# Tuning a nanobody against a gp18 domain-containing protein

The target is a cyanophage baseplate Pam3 plug gp18 domain-containing protein from Halobacteriales: MTVETIPIPTEKAKRKEPIRLETTELDAWPGHRFEIRFDWNGQLDRWVLRLTHVETGREFVRAPACLMREYALDPYVTFVLFDPANQAERVTPENLGDGVELGVFPGPGGGS

The starting binder is a 112-residue nanobody: EVQLVESGGGLVQAGGSLRLSCVASGIIIHDNLTAWYRQPPGNERDWVATILYGLTKYADSVKGRFTVSRDNAKNTLYLQMNSLEPEDTATYYCWDKKNKIWGQGTLVTVSS

Computed backbone of the complex, before any changes:
């Protein structure tokens, strides 16, 4: 598997509802799946991102969802939230999945 | 000193192709969001294409005709432009998000 973006349900994001996604087609790491969760934290005014390796149940990441931050699940993959058009200052309910995209790629050396 | 230098612009007939280059010095571009923008005569600078690691994204107006790529060994960003149209006439700029630096631009003119 090369790099790709993970579709995010924009309707749930705009409503600040919990988003739960699972990867099943990462060819770079056959047999490895990753659960992706976004939970809105109204007190922090931020999405919290949680990334879990499904087969082991290991939670690699529980952190605020920030633009251009690498979320490494070594040795498998890295996730990044980015705005290709460079319009956003931060990840919001309005732009998550709609302008702000979630990319996944082999980590530094991880595709070996 | 940090610098981005575009080249490869010129006059081309509609339906033709051009490849633009943006050579970076003083910075490393492979771990950074880099992008192409263009400024048509008398207009604002518009986003064209973005690369972040191996993730690529395009403005709708160029999707399927333009390809952004990067050669990490040469620290160079490329824009392959195919099926050029007169509406693609613009000065093309490369941009580096981390350092917030623009190149000086290279003029592309697409005739008739």
């Amino acid at each position: 598997m090369t790099v790709e973006t993970i579709p995010i349900p924009t309707e749930k994001a705009k409503r600040k509802e919990p988003i739960r996604l699972e990867t099943t087609e990462l060819d770079a790491w056959p047999g490895h799946r990753f659960e992706i969760r976004f939970d809105w934290n109204g007190q922090l005014d931020r999405w919290v991102l949680r990334l879990t390796h499904v087969e082991t149940g290991r939670e690699f990441v529980r952190a605020p969802a920030c633009l251009m931050r690498e979320y490494a699940l070594d040795p498998y993959v890295t996730f990044v939230l980015f705005d290709p058009a460079n319009q956003a200052e931060r990840v919001t309910p309005e732009n998550l999945g709609d302008g702000v995209e979630l990319g996944v790629f082999p980590g530094p050396g991880g595709g070996s | 000193e940090v610098q981005l230098v575009e080249s490869g612009g010129g006059l081309v007939q509609a339906g033709g192709s051009l490849r633009l280059s943006c050579v970076a010095s003083g910075i490393i571009i492979h771990d950074n969001l880099t992008a192409w923008y263009r400024q048509p005569p008398g207009n604002e600078r518009d986003w064209v294409a973005t690369i972040l690691y191996g993730l690529t994204k395009y403005a709708d107006s160029v999707k399927g005709r333009f390809t952004v790529s990067r050669d990490n060994a040469k620290n160079t960003l490329y824009l392959q432009m195919n099926s050029l149209e007169p509406e693609d006439t613009a000065t093309y700029y490369c941009w580096d998000k981390k350092n917030k630096i623009w190149g000086q631009g290279t003029l592309v003119t697409v005739s008739s």

The site combines target strand residues V80, F82, E101, G103 and F105 with loop residues V3 to T5, M68, E70 and D83 to N86. The nanobody's CDR2 covers the strands, while its framework residues Y37 and W47 hydrogen-bond to the target backbone at A85 and P84, and W95 in CDR3 rests against target N86. Numbering runs sequentially along each chain, without an antibody scheme.

All structures and binding outcomes here are computed, and none has been measured. Each mutant is compared with its parent, the best design so far.

1. Consider Y53N, which replaces a CDR2 tyrosine that hydrogen-bonds to target E70 and lies against F105. Does it raise, lower or preserve predicted binding? It lowers it, and the parent stays. The mutant cannot be placed reliably on the target, but asparagine may be too short to reach both partners.

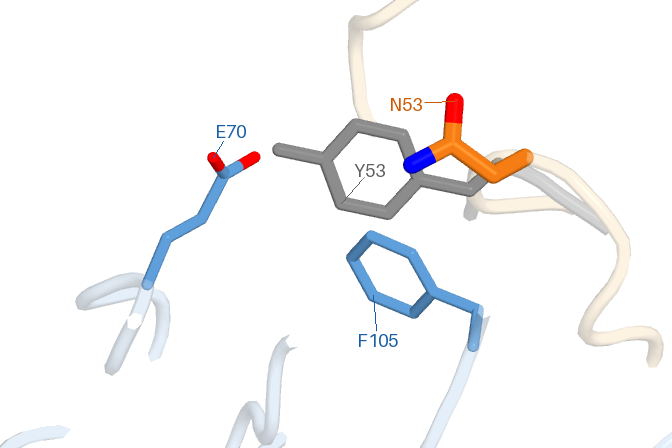
Y53N is shown with the old side chain in gray, the new one in orange, and target E70 and F105 in blue. These views use one predicted model apiece and draw its polar contacts as dashes; the text goes by what most predictions agree on, which may be fewer bonds.

2. T50, in CDR2, touches target P84 and hydrogen-bonds to its backbone. Is the T50R mutant a stronger or weaker binder than the parent? Weaker, by prediction. No trustworthy binding arrangement emerges, perhaps because a long, charged arginine fits poorly where threonine sits close to the target backbone.

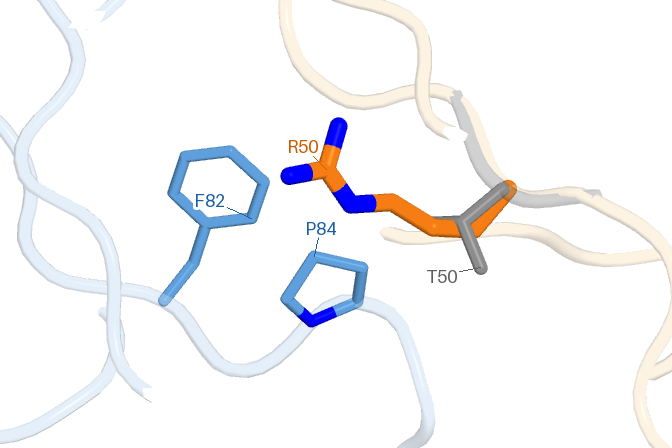
T50R is overlaid on the parent's pose beside target F82 and P84.

3. L33, in CDR1, leans on target M68. Would L33Q make a stronger or a weaker candidate? Stronger, the prediction suggests, and it becomes the parent. Glutamine trades the M68 contact for a hydrogen bond to the backbone of target D83. This position seems to reward a polar group able to reach that loop, which leucine lacks.

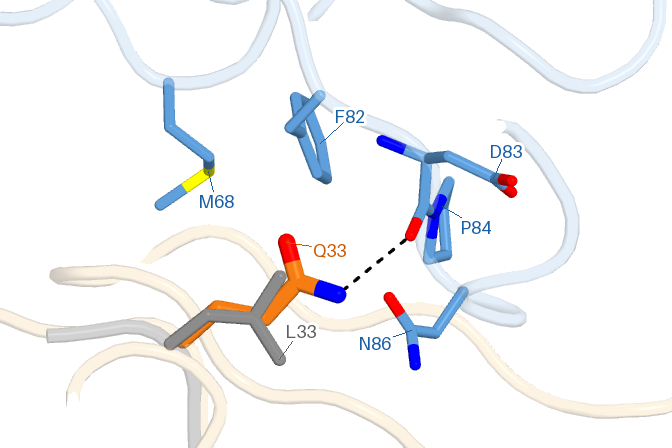
L33Q appears with target M68, F82, D83, P84 and N86.

4. L55, in CDR2, nestles among target V3, E4, T5 and F82. So is L55G bad news for binding? Yes, predicted binding suffers badly. There is no dependable model of the complex, but removing the side chain probably empties a hydrophobic contact and may also loosen the loop.

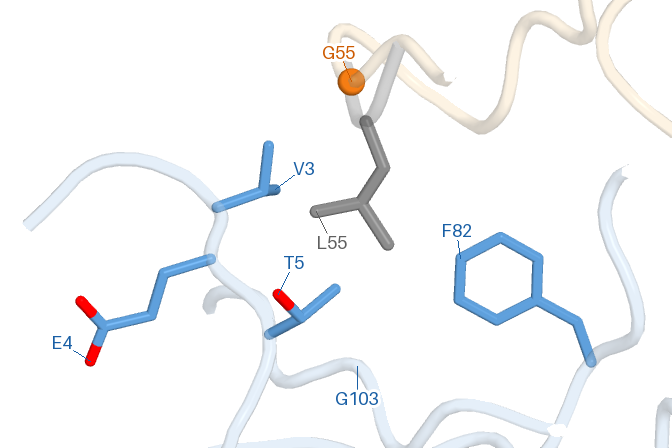
L55G is overlaid on the parent's pose near target V3, E4, T5, F82 and G103.

5. Binder Y53 still meets target E70 and F105, and binder L55 meets target V3, E4, T5 and F82. Does making Y53R and L55I together cost any binding? No, the predicted gain is large, and both are carried forward. Arginine forms a salt bridge with E70 while staying against F105. Isoleucine keeps leucine's partners and adds target G103 and F105. Charge pairing and a snugger hydrophobic fit could both help, and this mutant cannot separate them.

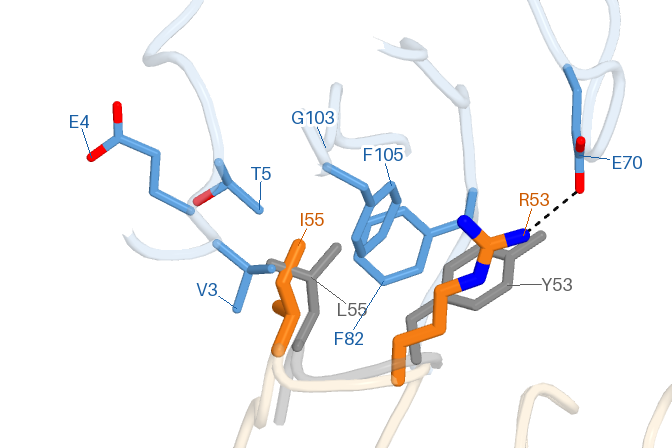
Y53R and L55I are shown among target V3, E4, T5, E70, F82, G103 and F105.

6. Binder I55 now spans target V3 to T5, F82, G103 and F105. With I55N, does the nanobody become less sticky? Yes, it is predicted to be much less so, and its position on the target is uncertain. Asparagine is similar in size but polar, which suggests that this patch needs hydrophobic character as well as bulk.

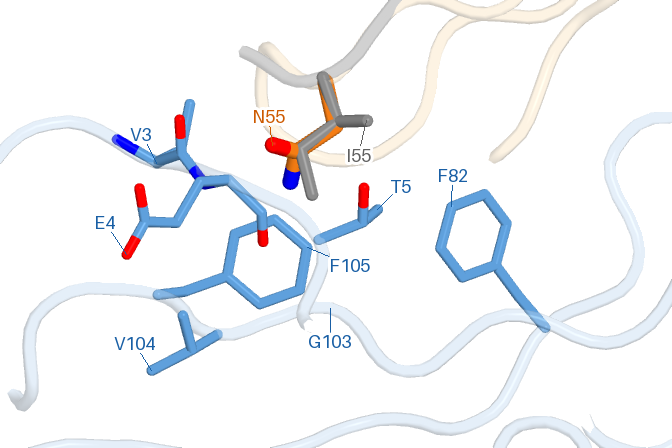
I55N is overlaid on the parent's pose near target V3, T5, F82 and F105.

7. Take Q33Y, which replaces the glutamine bonded to the backbone of target D83. Does predicted binding rise, fall or hold? It roughly holds, so Q33 stays. Tyrosine touches target M68, F82, D83 and P84 and hydrogen-bonds to the backbone at D83, P84 and N86. The shared D83 bond may be what matters, though the contacts do not explain why the extra interactions bring no gain.

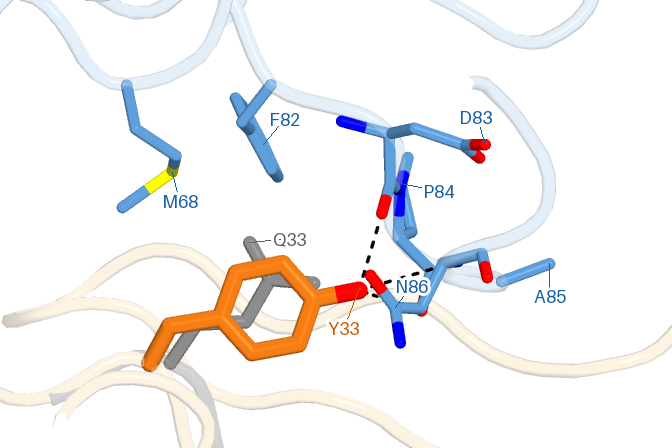
Q33Y appears beside target M68 and the stretch from F82 to N86.

8. Binder R53 pairs with target E70 and rests on F105, while its CDR2 neighbor G54 only grazes target V3. Is a mutant with R53W and G54E stronger or weaker than the parent? Far weaker, as modelled. Tryptophan contacts target V3, V80 and F105, and glutamate touches V3. The salt bridge is gone, and binder L52 and I55 both lose F105. These losses plausibly hurt, but neither substitution can be singled out from this pair.

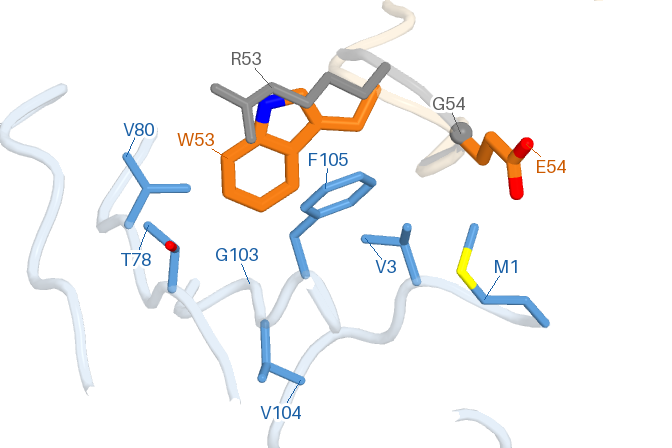
R53W and G54E are shown with target residues including V3, V80 and F105.

9. Binder T50 holds target P84 through packing and a backbone hydrogen bond. Would T50V be a stronger or a weaker candidate? Much weaker, according to the prediction, with no convincing bound pose. Valine has nearly threonine's shape but no hydroxyl, so the hydrogen bond is the likely missing piece.

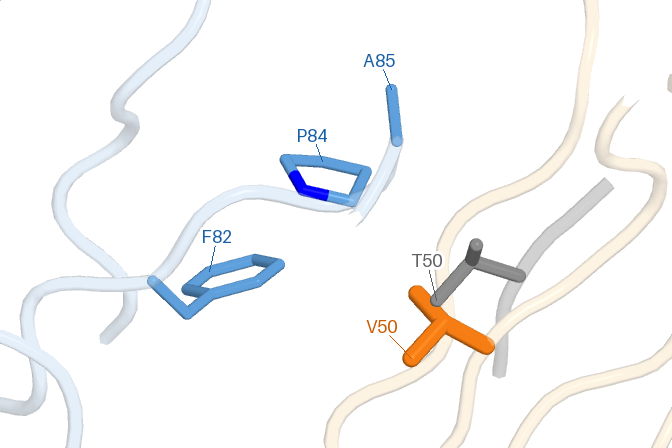
T50V appears next to target F82, P84 and A85.

10. R53W on its own replaces the arginine that engages target E70 and F105. Is that bad news? Yes, computed binding drops sharply. Tryptophan touches target E70, V80 and F105 but cannot form a salt bridge, and binder L52 and I55 again lose F105. This substitution is damaging even without G54E, probably because it removes the charge and its bulky ring disturbs neighboring contacts.

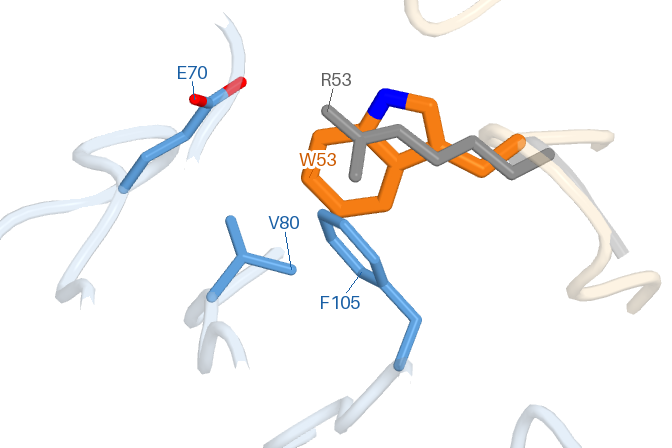
R53W is shown with target E70, V80 and F105.

11. In the current parent, CDR2 residue L52 sits against target F82 and F105. Does L52N cost anything? Yes, a great deal of predicted binding is lost. The model offers no reliable contacts to inspect, but a polar amide is presumably a poor partner for two phenyl rings.

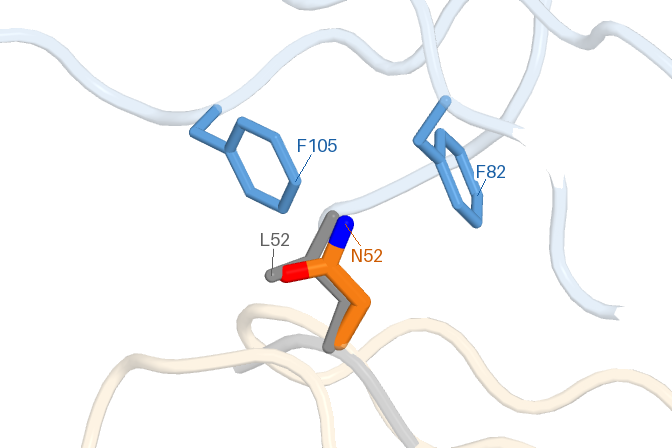
L52N is overlaid on the parent's pose by target F82 and F105.

12. L52F changes the same leucine beside target F82 and F105. Does the binder become less sticky? No, it is predicted to be stickier, and this mutant becomes the parent. Phenylalanine keeps both contacts and also reaches target M68 and V80. Its larger ring seems to cover the hydrophobic patch more fully.

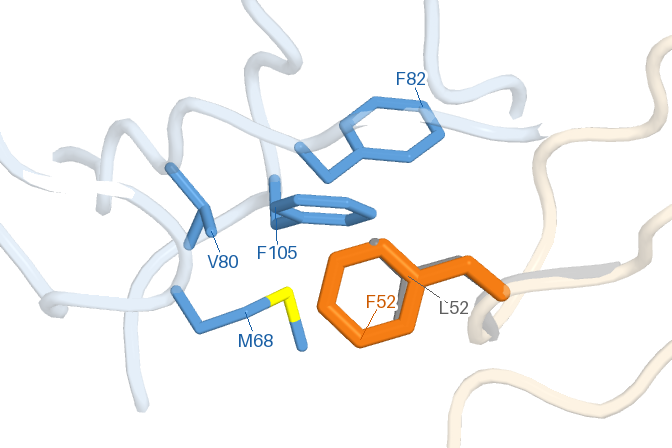
L52F appears among target M68, V80, F82 and F105.

13. Binder F52 covers target M68, V80, F82 and F105, and binder I55 now touches target V3, T5, F82 and F105. Consider F52V with I55V: does the pair raise, lower or preserve binding? It greatly lowers predicted binding. V52 retains only F82, and V55 only V3 and F105. Both remain hydrophobic, so lost reach is the likely cause, though each one's share is unknown.

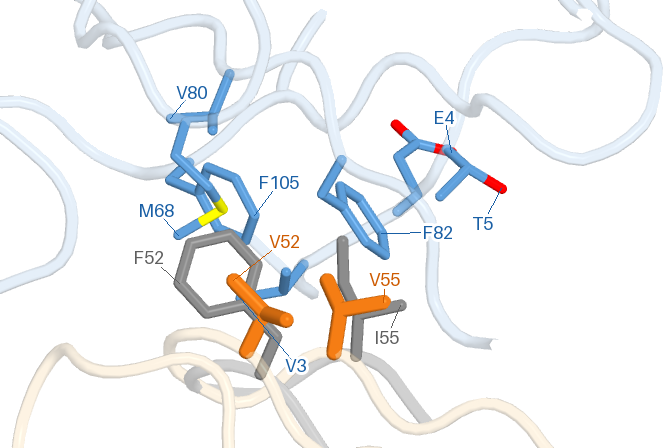
F52V and I55V are shown with target V3, E4, T5, M68, V80, F82 and F105.

14. K97, in CDR3, lies along target M68 and hydrogen-bonds to N86. Is the K97F mutant stronger or weaker than the parent? It is expected to be far weaker. Phenylalanine touches N86 but loses both the hydrogen bond and M68. Lysine probably suits this spot because it combines a flexible hydrocarbon stem with a polar tip.

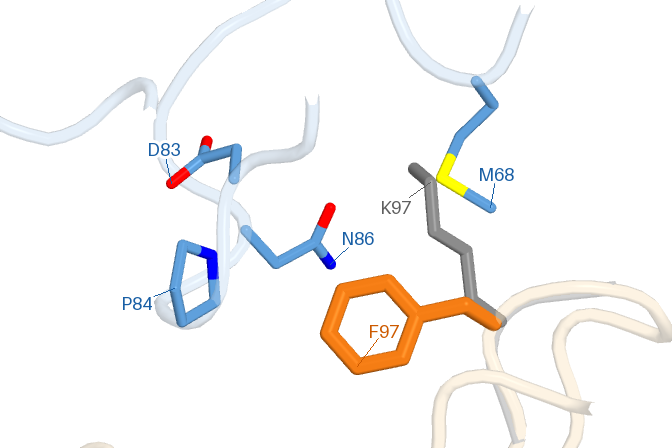
K97F appears near target M68, D83, P84 and N86.

15. Binder F52 occupies the hydrophobic patch around target F82, and binder R53 meets target E70 and F105. Would F52D with R53K be a stronger or a weaker candidate? Much weaker in the prediction, which settles on no credible complex. Burying aspartate's charge among hydrophobic residues is a natural suspect, but lysine may also be an imperfect stand-in for arginine.

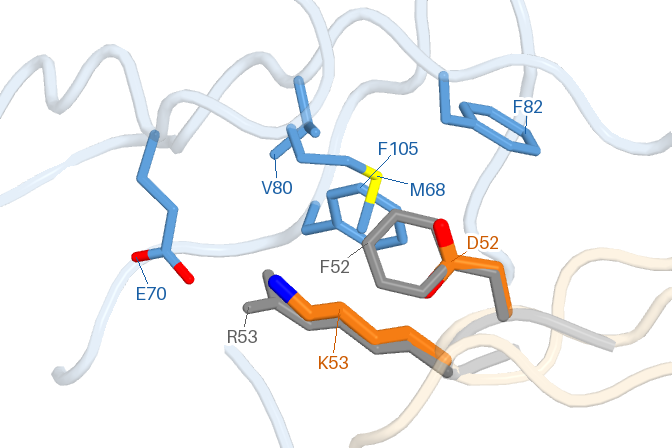
F52D and R53K are overlaid on the parent's pose with target M68, E70, V80, F82 and F105.

16. T50V with F52M changes the threonine bonded to target P84 and the ring covering target M68, V80, F82 and F105. Is this bad news for binding? Yes, predicted binding falls steeply, and the pose is unreliable. T50V alone is very costly in an earlier parent and could account for this, so methionine's own effect remains unknown.

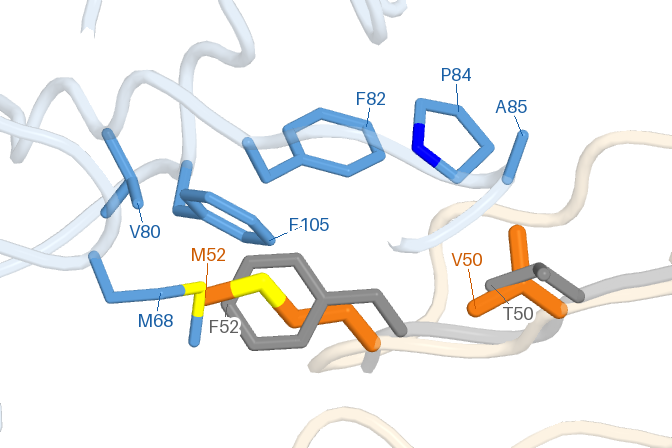
T50V and F52M are shown with target M68, V80, F82, P84, A85 and F105.

17. K57, in CDR2, touches target T5, P84 and E101, with a hydrogen bond to T5 and a salt bridge to E101. Does K57T cost any binding? Yes, the computed loss is large. Threonine keeps only P84. It carries no charge to pair with E101 and is apparently too short to reach T5.

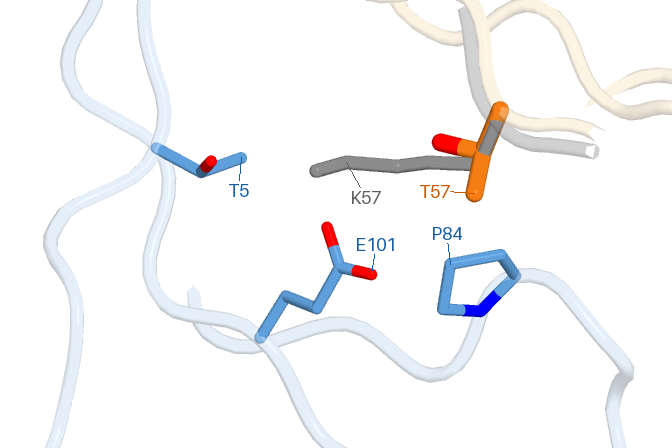
K57T appears beside target T5, P84 and E101.

18. Binder G54 makes only glancing contact with target V3. With G54Y, does the nanobody become less sticky? Yes, by prediction, so glycine stays. Tyrosine reaches target F105, but binder I55 loses target V3 and binder K57 no longer packs against target T5. The added bulk may shift the loop away from more useful contacts.

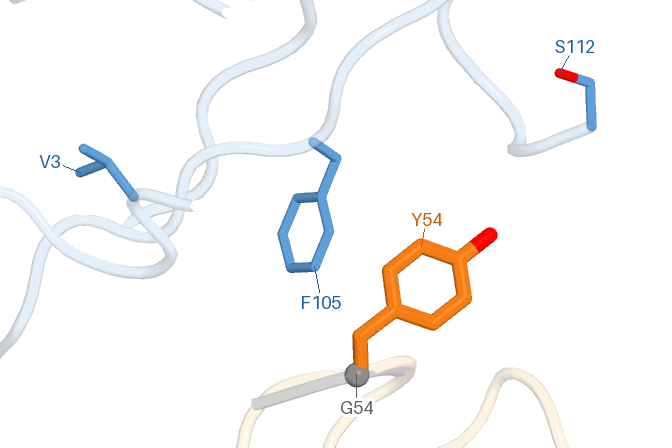
G54Y is shown with target V3, F105 and S112.

The best design carries L33Q, L52F, Y53R and L55I. It is predicted to bind far better than the starting nanobody, with moderate confidence in the modelled interface. Its sequence is: EVQLVESGGGLVQAGGSLRLSCVASGIIIHDNQTAWYRQPPGNERDWVATIFRGITKYADSVKGRFTVSRDNAKNTLYLQMNSLEPEDTATYYCWDKKNKIWGQGTLVTVSS

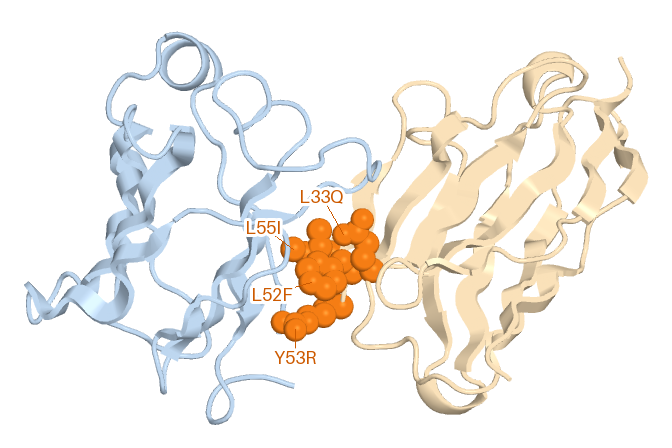
The whole final complex shows the target in pale blue and the binder in pale orange, with side chains that differ from the start as orange spheres.

The predictions favor a hydrophobic center in CDR2, with phenylalanine at binder position 52 covering target M68, V80, F82 and F105, and isoleucine at 55 meeting target V3, T5, F82 and F105. Around it, they favor long, positive side chains, with binder R53 facing target E70 and binder K57 facing target E101.

The target loop from D83 to N86 appears to want hydrogen-bond partners: glutamine or tyrosine at binder position 33, threonine at 50 and lysine at 97, alongside the contacts of Y37, W47 and W95, which are never varied. The predictions argue against small or polar residues at 52 and 55, tryptophan or asparagine at 53, a bulky ring in place of G54, and substitutions that give up the polar bonds at 50, 57 or 97.